The target is aspartate kinase from a bacterium, and the chain shown may be only one domain of it.

Target sequence: MSGKIECGGLTRRENLVLVELRGFAPLAGHRRNVLKRFGDYAIPLCYLTVGWDADDAENLSICLSRADLERAEPLLAMLSTEIAPRRVVTWHPVTILTVYGPHFLERYGLANEFIATLADHRLTVLSICSSVNSVSFVVHERDVETTVHALSERFNWPD

Starting binder, a 65-residue minibinder: MDFSAAKKQVFVEEKDGKYEIHLAAYKNGEFRPLSKEDEYLEIDENFIEKFDEAVDFAYDELFKK

Co-folded model of the target and the binder:
């Protein structure tokens, strides 16, 4: 039916933990230390974003498997001490939803259409990023089915 | 989600055991990629250097004027 935006697919990465380290000094040493410790502990990162508040404070959002959480706890405690963020927030279980499209590079405004759809349903988006051919959202796992339903009202993808 | 707070974004994605570093921006009402780095097998010193270069670029674009 016309009226829906065609996409190439939807995937889910479930049973994850999202850790947000917010409001720390934007020093290269801090970012390097985060990555070094994840590498030293051999804990895979599913997702990592870096952003900044309007007042120059740095924020990191990190996603890891829930199966790795116990092993990561001492690492996260050390990072909290070392970079002294204003706030550490942890969510689990969370899911990364990724929508793929064959022509995302050619279609400006597509990520905004996803975001507008979620906002219309008052769904919480914990984190978001975009690549050349995909948009990824982190949501509470309890919201996954509602989120997929909301997206299906404006977007279409193969089963 | 606060689009104004994420005018530039450095994003790392793990896929099939490999890491990619993306630089993206919010521009003209859209998130869009600015660059995509090569694939990395591990979080080692080379990966960390490239990540840091991407973050420094994004930070300088945002704050150093």
């Amino acid at each position: 039916m016309s009226g829906k935006i065609e996409c190439g697919g939807l995937t889910r990465r479930e049973n994850l933990v999202l850790v947000e380290l917010r409001g720390f000094a934007p020093l290269a040493g801090h970012r390097r230390n985060v990555l070094k410790r994840f590498g030293d502990y051999a804990i895979p990162l599913c997702y990592l974003t870096v952003g900044w508040d309007a007042d120059d404070a740095e924020n990191l959002s990190i996603c890891l498997s829930r199966a790795d959480l116990e092993r990561a706890e001492p690492l996260l405690a050390m990072l909290s001490t070392e970079i002294a963020p204003r706030r550490v927030v942890t969510w689990h279980p969370v899911t990364i939803l990724t929508v793929y499209g064959p022509h995302f590079l050619e279609r400006y405004g597509l990520a905004n259409e996803f975001i507008a759809t979620l906002a219309d349903h008052r769904l919480t988006v914990l984190s978001i990023c975009s690549s050349v051919n995909s948009v990824s959202f982190v949501v509470h796992e309890r919201d996954v089915e509602t989120t997929v339903h909301a997206l299906s009202e404006r977007f279409n993808w193969p089963d | 989600m606060d689009f104004s707070a994420a005018k530039k974004q450095v994003f790392v994605e793990e896929k099939d055991g490999k890491y990619e570093i993306h630089l993206a921006a919010y521009k003209n009402g859209e998130f869009r990629p600015l660059s995509k780095e090569d694939e990395y097998l591990e979080i080692d010193e080379n990966f960390i250097e490239k990540f840091d270069e991407a973050v420094d670029f994004a930070y300088d674009e945002l704050f150093k004027k």

All structures, contacts and binding outcomes below are computed by a structure prediction model, not measured, and real binding may differ.

How does the V10F/E14M variant stack up against the starting design on predicted binding?

Prediction: Behind it. Both positions are on the binder's first strand. Val10 pairs backbone to backbone with the target's Val50. Glu14 does the same with the target's Cys46, lies against that residue, and bonds to the target's Arg13 through both its backbone and a salt bridge. The model finds no trustworthy placement for the variant, so its new contacts can't be read. Phe is much larger than Val and may crowd the strand pairing, but the two mutations are not separated. The starting design remains the best design so far.

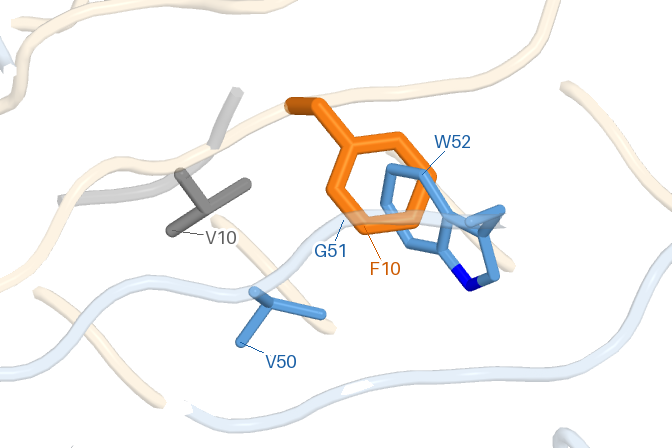
V10F in close-up, with the old side chain gray, the new one orange and the target's Val50, Gly51 and Trp52 blue; the variant is laid onto the earlier design's pose. Each close-up shows one of several predicted models, with close polar atoms joined by dashes; the text follows the consensus of the predictions, so the two can differ.

Does E14Y/F51Q bring about stronger predicted binding than that of the best design so far?

Prediction: No, binding weakens. Glu14 holds the target's Arg13 and Cys46, as before. Phe51, on the binder's helix, lies against the target's Arg31, Leu35, Leu48 and Val50. The variant again has no reliable placement, so what Tyr14 and Gln51 touch is unknown. One likely reason is that Gln is polar, a poor match for the oily residues Phe51 covers, though Tyr14 could share the blame. Neither mutation is kept.

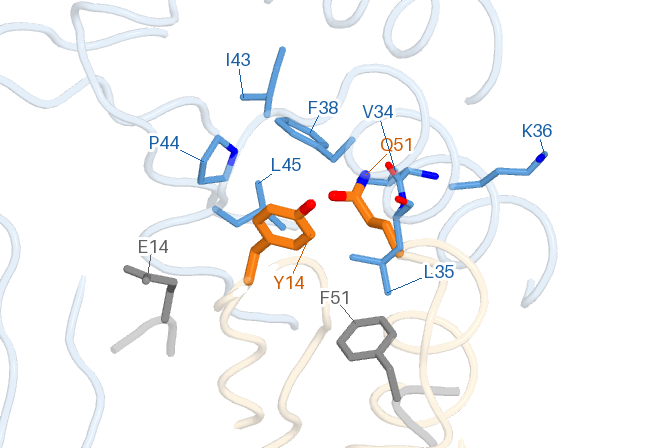
F51Q and E14Y in close-up, laid onto the earlier design's pose, with the target's Val34, Leu35, Lys36, Phe38, Ile43, Pro44 and Leu45.

Does the Q9R/F47L variant outperform the best design so far at predicted binding?

Prediction: No, it underperforms. Gln9, on the first strand, rests against the target's Thr49 and Cys129, and its side chain hydrogen-bonds to the backbone of the target's Ile128. Phe47, on the helix, covers the target's Leu35. The model is unsure where the variant sits, so the fate of these contacts is open. Arg is longer than Gln and positively charged, which may suit this uncharged spot less well. Leu47 is also smaller than Phe, and the step can't say which mutation matters more. The design stays unchanged.

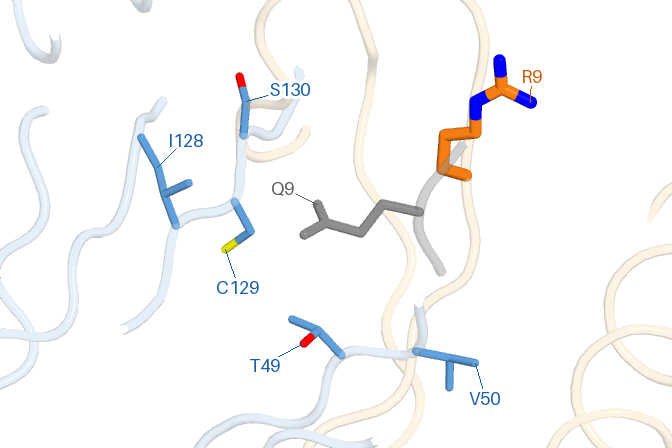
Q9R in close-up, laid onto the earlier design's pose, with the target's Thr49, Val50, Ile128, Cys129 and Ser130.

Tighter or looser predicted binding after V10I/E13P?

Prediction: Looser. Val10 is the strand residue paired with the target's Val50. Its neighbor Glu13 has only slight contact with the target's Cys46 and Ser136, so little is at stake in its side chain. No dependable placement emerges for the variant. Ile is only a little larger than Val, whereas Pro is rigid and fits poorly in a strand, so Pro13 is the likelier cause, though this is not isolated. Val10 and Glu13 both stay.

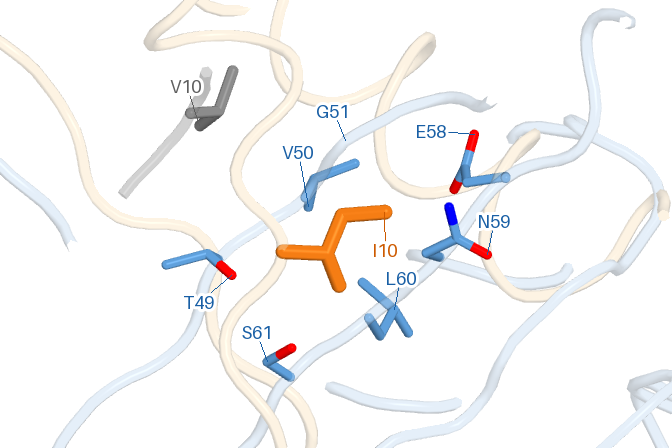
V10I in close-up, laid onto the earlier design's pose, with the target's Thr49, Val50, Gly51, Glu58, Asn59, Leu60 and Ser61.

How does the K15L/F51Y variant stack up against the best design so far on predicted binding?

Prediction: Roughly level. Lys15, at the end of the first strand, only grazes the target's Tyr100, and Leu15 has no lasting contact at all. On the helix, Tyr51 still covers the target's Arg31, Leu35 and Leu48 but gives up Val50, which the binder's Val55 also loses. Tyr keeps the aromatic ring of Phe, which may be why so little changes. With no gain, neither mutation is carried forward.

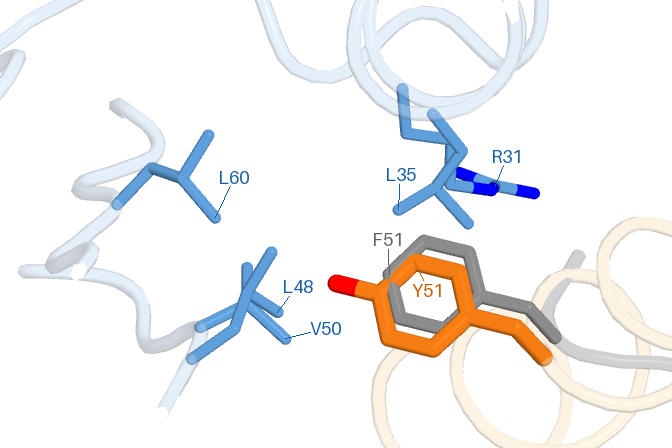
F51Y in close-up, with the target's Arg31, Leu35, Leu48, Val50 and Leu60.

Does E30L/I43Y bring about stronger predicted binding than that of the best design so far?

Prediction: Yes, stronger binding results. Ile43, in the loop before the helix, lies against the target's Leu35, Gly39 and Leu45. Tyr43 keeps all three, and its side chain adds a hydrogen bond to the backbone of Leu35. On the third strand, Glu30 rests on the target's Tyr108, while Leu30 makes only light contact with Tyr108, Gly109 and Asn112. Elsewhere, the binder's Tyr59 loses the target's Asp56. Tyr offers both an oily ring and a polar hydroxyl, which plausibly suits this spot, but Leu30 may contribute too. Both mutations are carried forward.

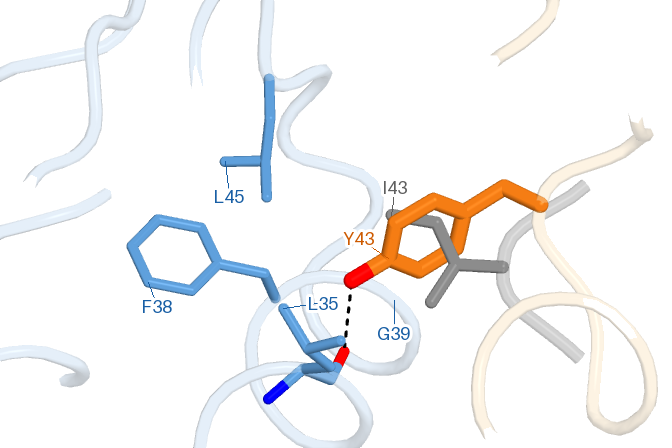
I43Y in close-up, with the target's Leu35, Phe38, Gly39 and Leu45.

Does the A24F/F31L variant outperform the best design so far at predicted binding?

Prediction: Yes, it outperforms. Ala24, on the second strand, just brushes the target's Ser130, whereas Phe24 lies firmly against Cys129. On the third strand, Leu31 keeps every neighbor Phe31 had: the target's Ala111, Ile128, Cys129 and Ser130. The one loss is the binder's Phe11 letting go of the target's Ser131. The larger oily side chain at position 24 probably helps by covering more of the target, though the share due to Leu31 is unknown. Both mutations join the design.

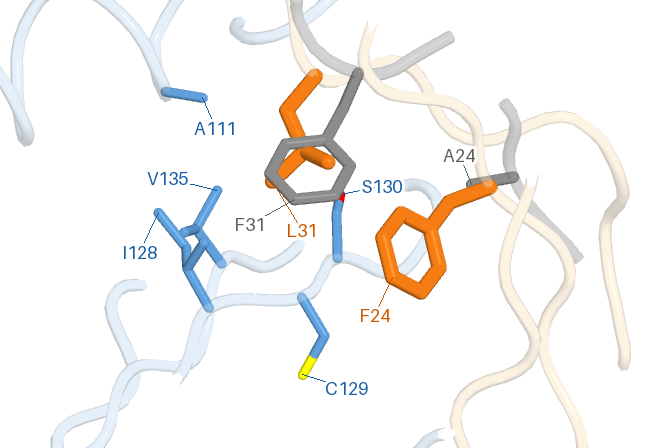
F31L and A24F in close-up, with the target's Ala111, Ile128, Cys129, Ser130 and Val135.

Tighter or looser predicted binding after H22F/P33Y?

Prediction: Looser. His22, on the second strand, sits against the target's Ser131, and Phe22 adds Val132. Pro33, on the third strand, touches the target's Leu105, Ser131 and Val132, but Tyr33 keeps only Val132. Around them, the binder's Glu14 loses its backbone hydrogen bond to the target's Arg13, Phe24 loses Cys129 and Leu31 loses Ser130, while Tyr43 gains Leu45. Tyr is much bulkier than Pro and may not fit the same space, though Phe22 could also be involved. His22 and Pro33 stay.

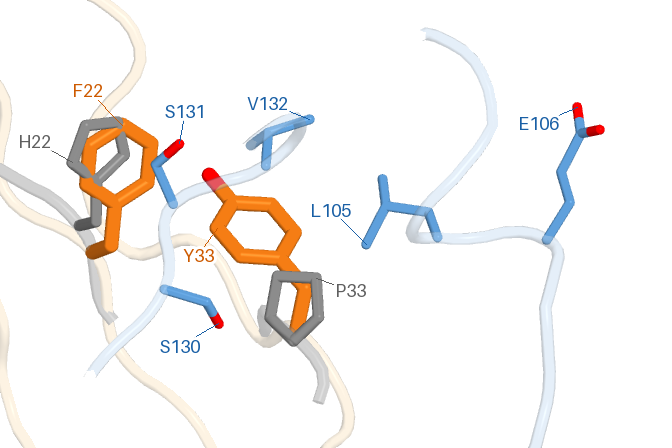
P33Y and H22F in close-up, with the target's Leu105, Glu106, Ser130, Ser131 and Val132.

How does the V12A/E14D variant stack up against the best design so far on predicted binding?

Prediction: Far behind it. Yet the mutated residues appear to hold on. Ala12, on the first strand, keeps both the backbone pairing and the side-chain contact that Val12 has with the target's Leu48. Asp14 keeps Glu14's bonds to the target's Arg13 and its contact with Cys46. Elsewhere, the binder's Phe11 loses the target's Thr49, Asp52 loses contact with Arg32, and Phe47 gains Leu48. These changes don't account for so large a drop. Both new side chains are shorter, so they may simply cover less surface. Neither is kept.

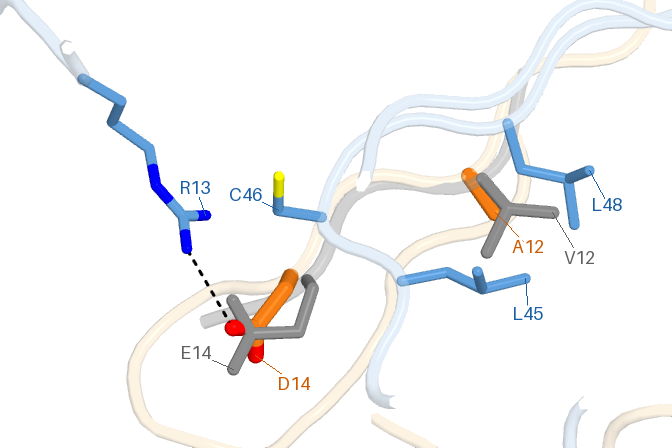
E14D and V12A in close-up, with the target's Arg13, Leu45, Cys46 and Leu48.

Does Y26W/Y43E bring about stronger predicted binding than that of the best design so far?

Prediction: No, binding weakens greatly. Tyr26, on the second strand, has only faint contact with the target's Ala111 and Ile115. Tyr43 does more, with its side-chain hydrogen bond to the backbone of Leu35 and its contacts with Leu35 and Gly39. The variant's placement is too uncertain to read. Glu43 puts a negative charge where an oily ring lay against Leu35, a probable handicap, though Trp26 is not cleared. Both tyrosines remain.

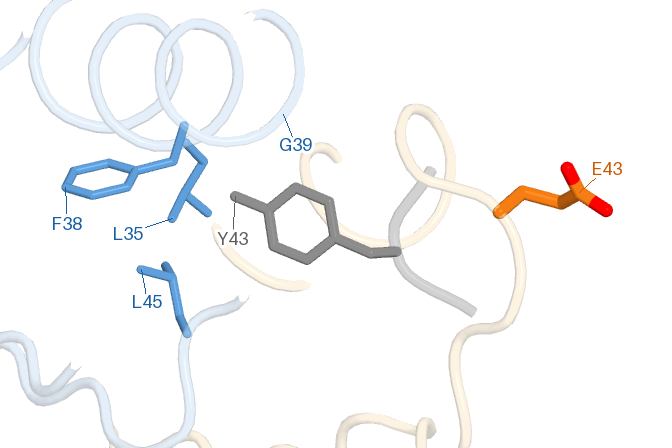
Y43E in close-up, laid onto the earlier design's pose, with the target's Leu35, Phe38, Gly39 and Leu45.

Does the F24T/Y43I variant outperform the best design so far at predicted binding?

Prediction: No, it falls far short. Phe24 covers the target's Cys129, and Tyr43 grips the target's Leu35 and Gly39. The model gives no firm placement for the variant. Ile43 is the residue the starting design had, and it has no hydroxyl to make Tyr43's hydrogen bond. Thr24 is also smaller and more polar than Phe, so either mutation, or both, could be behind the drop. Phe24 and Tyr43 are retained.

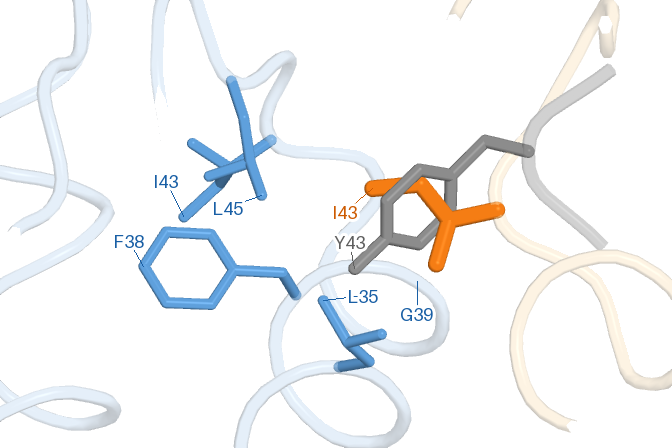
Y43I in close-up, with the target's Leu35, Phe38, Gly39, Ile43 and Leu45.

Tighter or looser predicted binding after E14P/V55I?

Prediction: Much looser. Pro14 still touches the target's Cys46 but loses both bonds to Arg13, the backbone hydrogen bond and the salt bridge. On the helix, Ile55 keeps all of Val55's neighbors: the target's Arg31, Val50 and Trp52. There are even gains elsewhere, as the binder's Phe24 reaches Ser130 and Leu31 picks up Val135 and a backbone hydrogen bond to Asn112. Pro14 looks the likelier culprit, since its rigid ring suits a strand poorly, but Ile55 was not tried alone. Glu14 and Val55 stay.

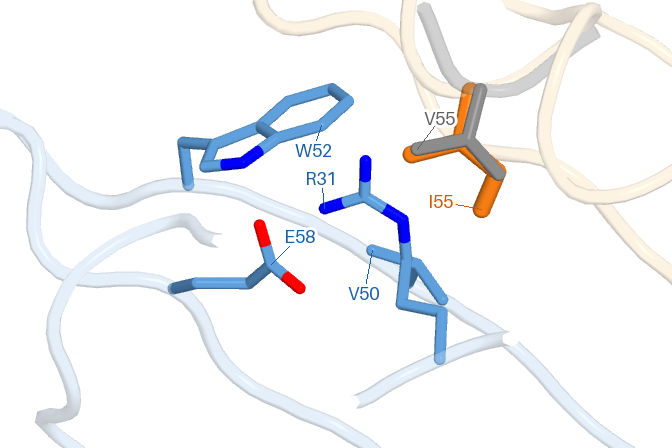
V55I in close-up, with the target's Arg31, Val50, Trp52 and Glu58.

How does the L31F/Y43L variant stack up against the best design so far on predicted binding?

Prediction: Far behind it. Leu31 lies among the target's Ala111, Ile128, Cys129 and Ser130, and Phe31 would restore the starting residue there. Tyr43 again supplies the hydrogen bond to the backbone of Leu35. With no reliable placement for the variant, its contacts stay unknown. Leu43 is oily but, like Ile, lacks the hydroxyl, which may be costly. The effect of Phe31 can't be told apart from it. The design is left as it was.

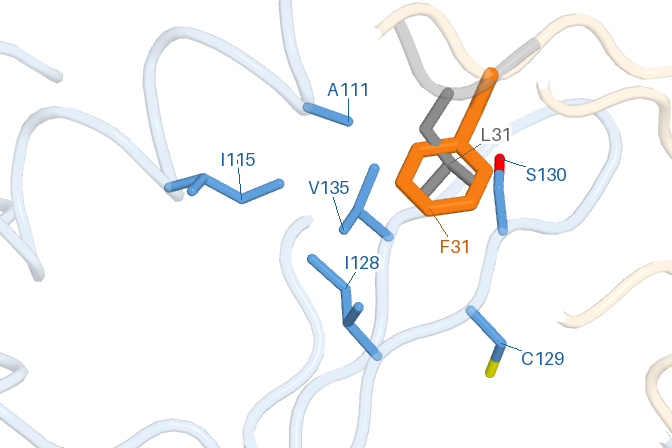
L31F in close-up, with the target's Ala111, Ile115, Ile128, Cys129, Ser130 and Val135.

Does E14L/F51V bring about stronger predicted binding than that of the best design so far?

Prediction: Yes, stronger binding results. Leu14 gives up the salt bridge but keeps the backbone hydrogen bond to the target's Arg13 and the contact with Cys46. Val51 is smaller than Phe51 and touches only the target's Leu35, losing Arg31, Leu48 and Val50. Elsewhere, the binder's Lys7 gains a side-chain hydrogen bond to the backbone of Asp53, Phe11 trades Thr49 for Ser131, and Tyr26 gains Ile128, while Pro33 loses Val132 and Phe63 loses Trp52. An oily Leu may suit Cys46 well enough to make up for the lost charge pair, but the step doesn't show which mutation helps. Both are carried forward.

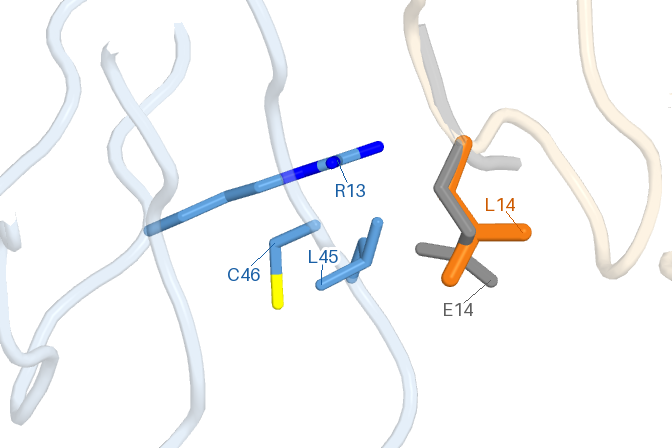
E14L in close-up, with the target's Arg13, Leu45 and Cys46.

Does the F3W/F11R variant outperform the best design so far at predicted binding?

Prediction: No, it underperforms by a wide margin. Position 3, in a loop, has no lasting contact with the target before or after. Phe11, on the first strand, covers the target's Tyr47, Cys129, Ser130 and Ser131. Arg11 keeps only Cys129, though it gains hydrogen bonds to Ser134 and Ser136. The binder's Lys7 also loses its bond to Asp53, and Leu14 its contact with Cys46. Swapping an oily ring for a positive charge is the likely problem, and the new hydrogen bonds don't appear to repay it. Phe3 and Phe11 stay.

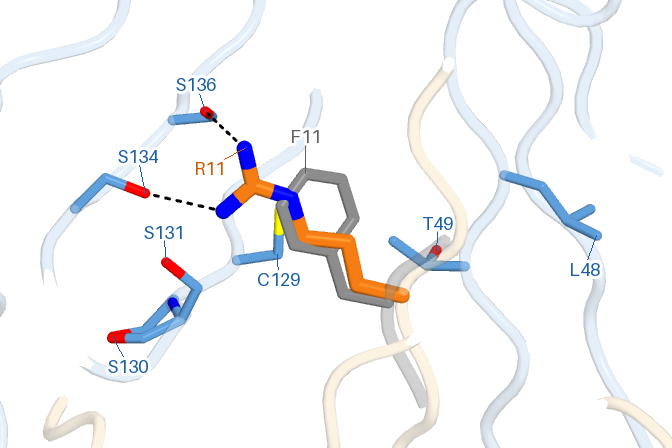
F11R in close-up, with the target's Leu48, Thr49, Cys129, Ser130, Ser131, Ser134 and Ser136.

Tighter or looser predicted binding after V12I/Y43M?

Prediction: Much looser. Ile12 keeps Val12's backbone pairing and side-chain contact with the target's Leu48. Met43 still touches Leu45 and gains Phe38, but loses Gly39 and the hydrogen bond to the backbone of Leu35. The binder's Lys7 again loses its bond to Asp53, and Leu31 loses Cys129. Met has no hydroxyl to replace Tyr's, which may explain part of the drop, though Ile12 is not ruled out. Val12 and Tyr43 remain.

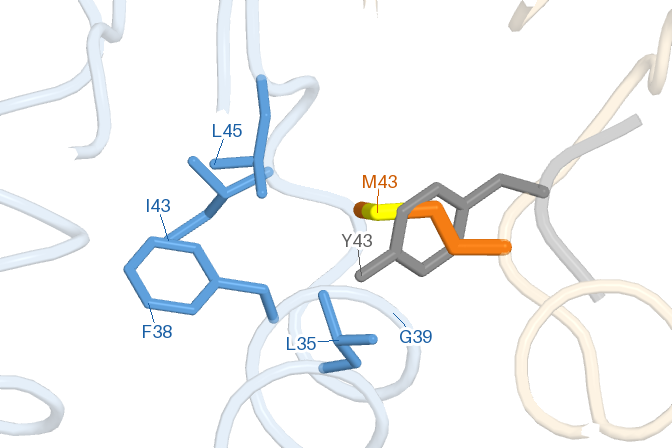
Y43M in close-up, with the target's Leu35, Phe38, Gly39, Ile43 and Leu45.

The best design overall is the one reached with E14L/F51V, which also carries E30L, I43Y, A24F and F31L. Its predicted binding is far stronger than that of the starting design.

Final binder: MDFSAAKKQVFVELKDGKYEIHLFAYKNGLLRPLSKEDEYLEYDENFIEKVDEAVDFAYDELFKK

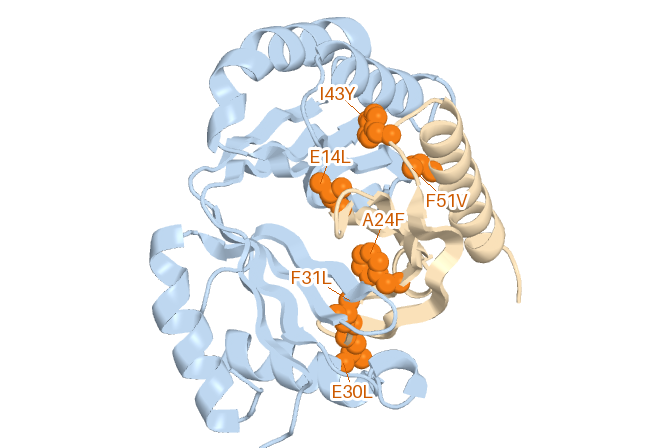
The whole final complex, with the target pale blue, the binder pale orange and the side chains that differ from the start shown as orange spheres.

What does this target want from a binder?

Prediction: The model favors a first strand that pairs with the target's own strand, with Val10 and Val12 meeting the target's Val50 and Leu48. Every step that altered either valine lost ground, always alongside another mutation. Prolines in this strand, at 13 or 14, also went with weaker predicted binding and are best avoided.

Position 43 gives the most consistent lesson. Tyr is favored, combining a ring with a hydrogen bond to the backbone of Leu35. Glu, Ile, Leu and Met all came out far behind it, though never tested alone.

Facing the target's Cys129 and its neighbors, the predictions favor oily side chains: Phe11, Phe24 and Leu31. Arg at 11 and Thr at 24 each appeared in steps that fell far behind. Compact Pro33 is preferred to Tyr, with the doubt that H22F came with it.

At position 14, Leu is favored over Glu when paired with Val51, so the salt bridge to Arg13 seems dispensable. That does not make every uncharged residue welcome, since the steps with Met, Tyr and Pro all lost ground. At 51, oily or aromatic side chains (Phe, Tyr, Val) are tolerated, while polar Gln went with a loss.

On the helix, Asp52 forms salt bridges with the target's Arg31 and Arg32, and Val55, Ala58 and Tyr59 gather around Trp52. Of these only Val55 was ever changed, so keeping them is a sensible default rather than a tested rule.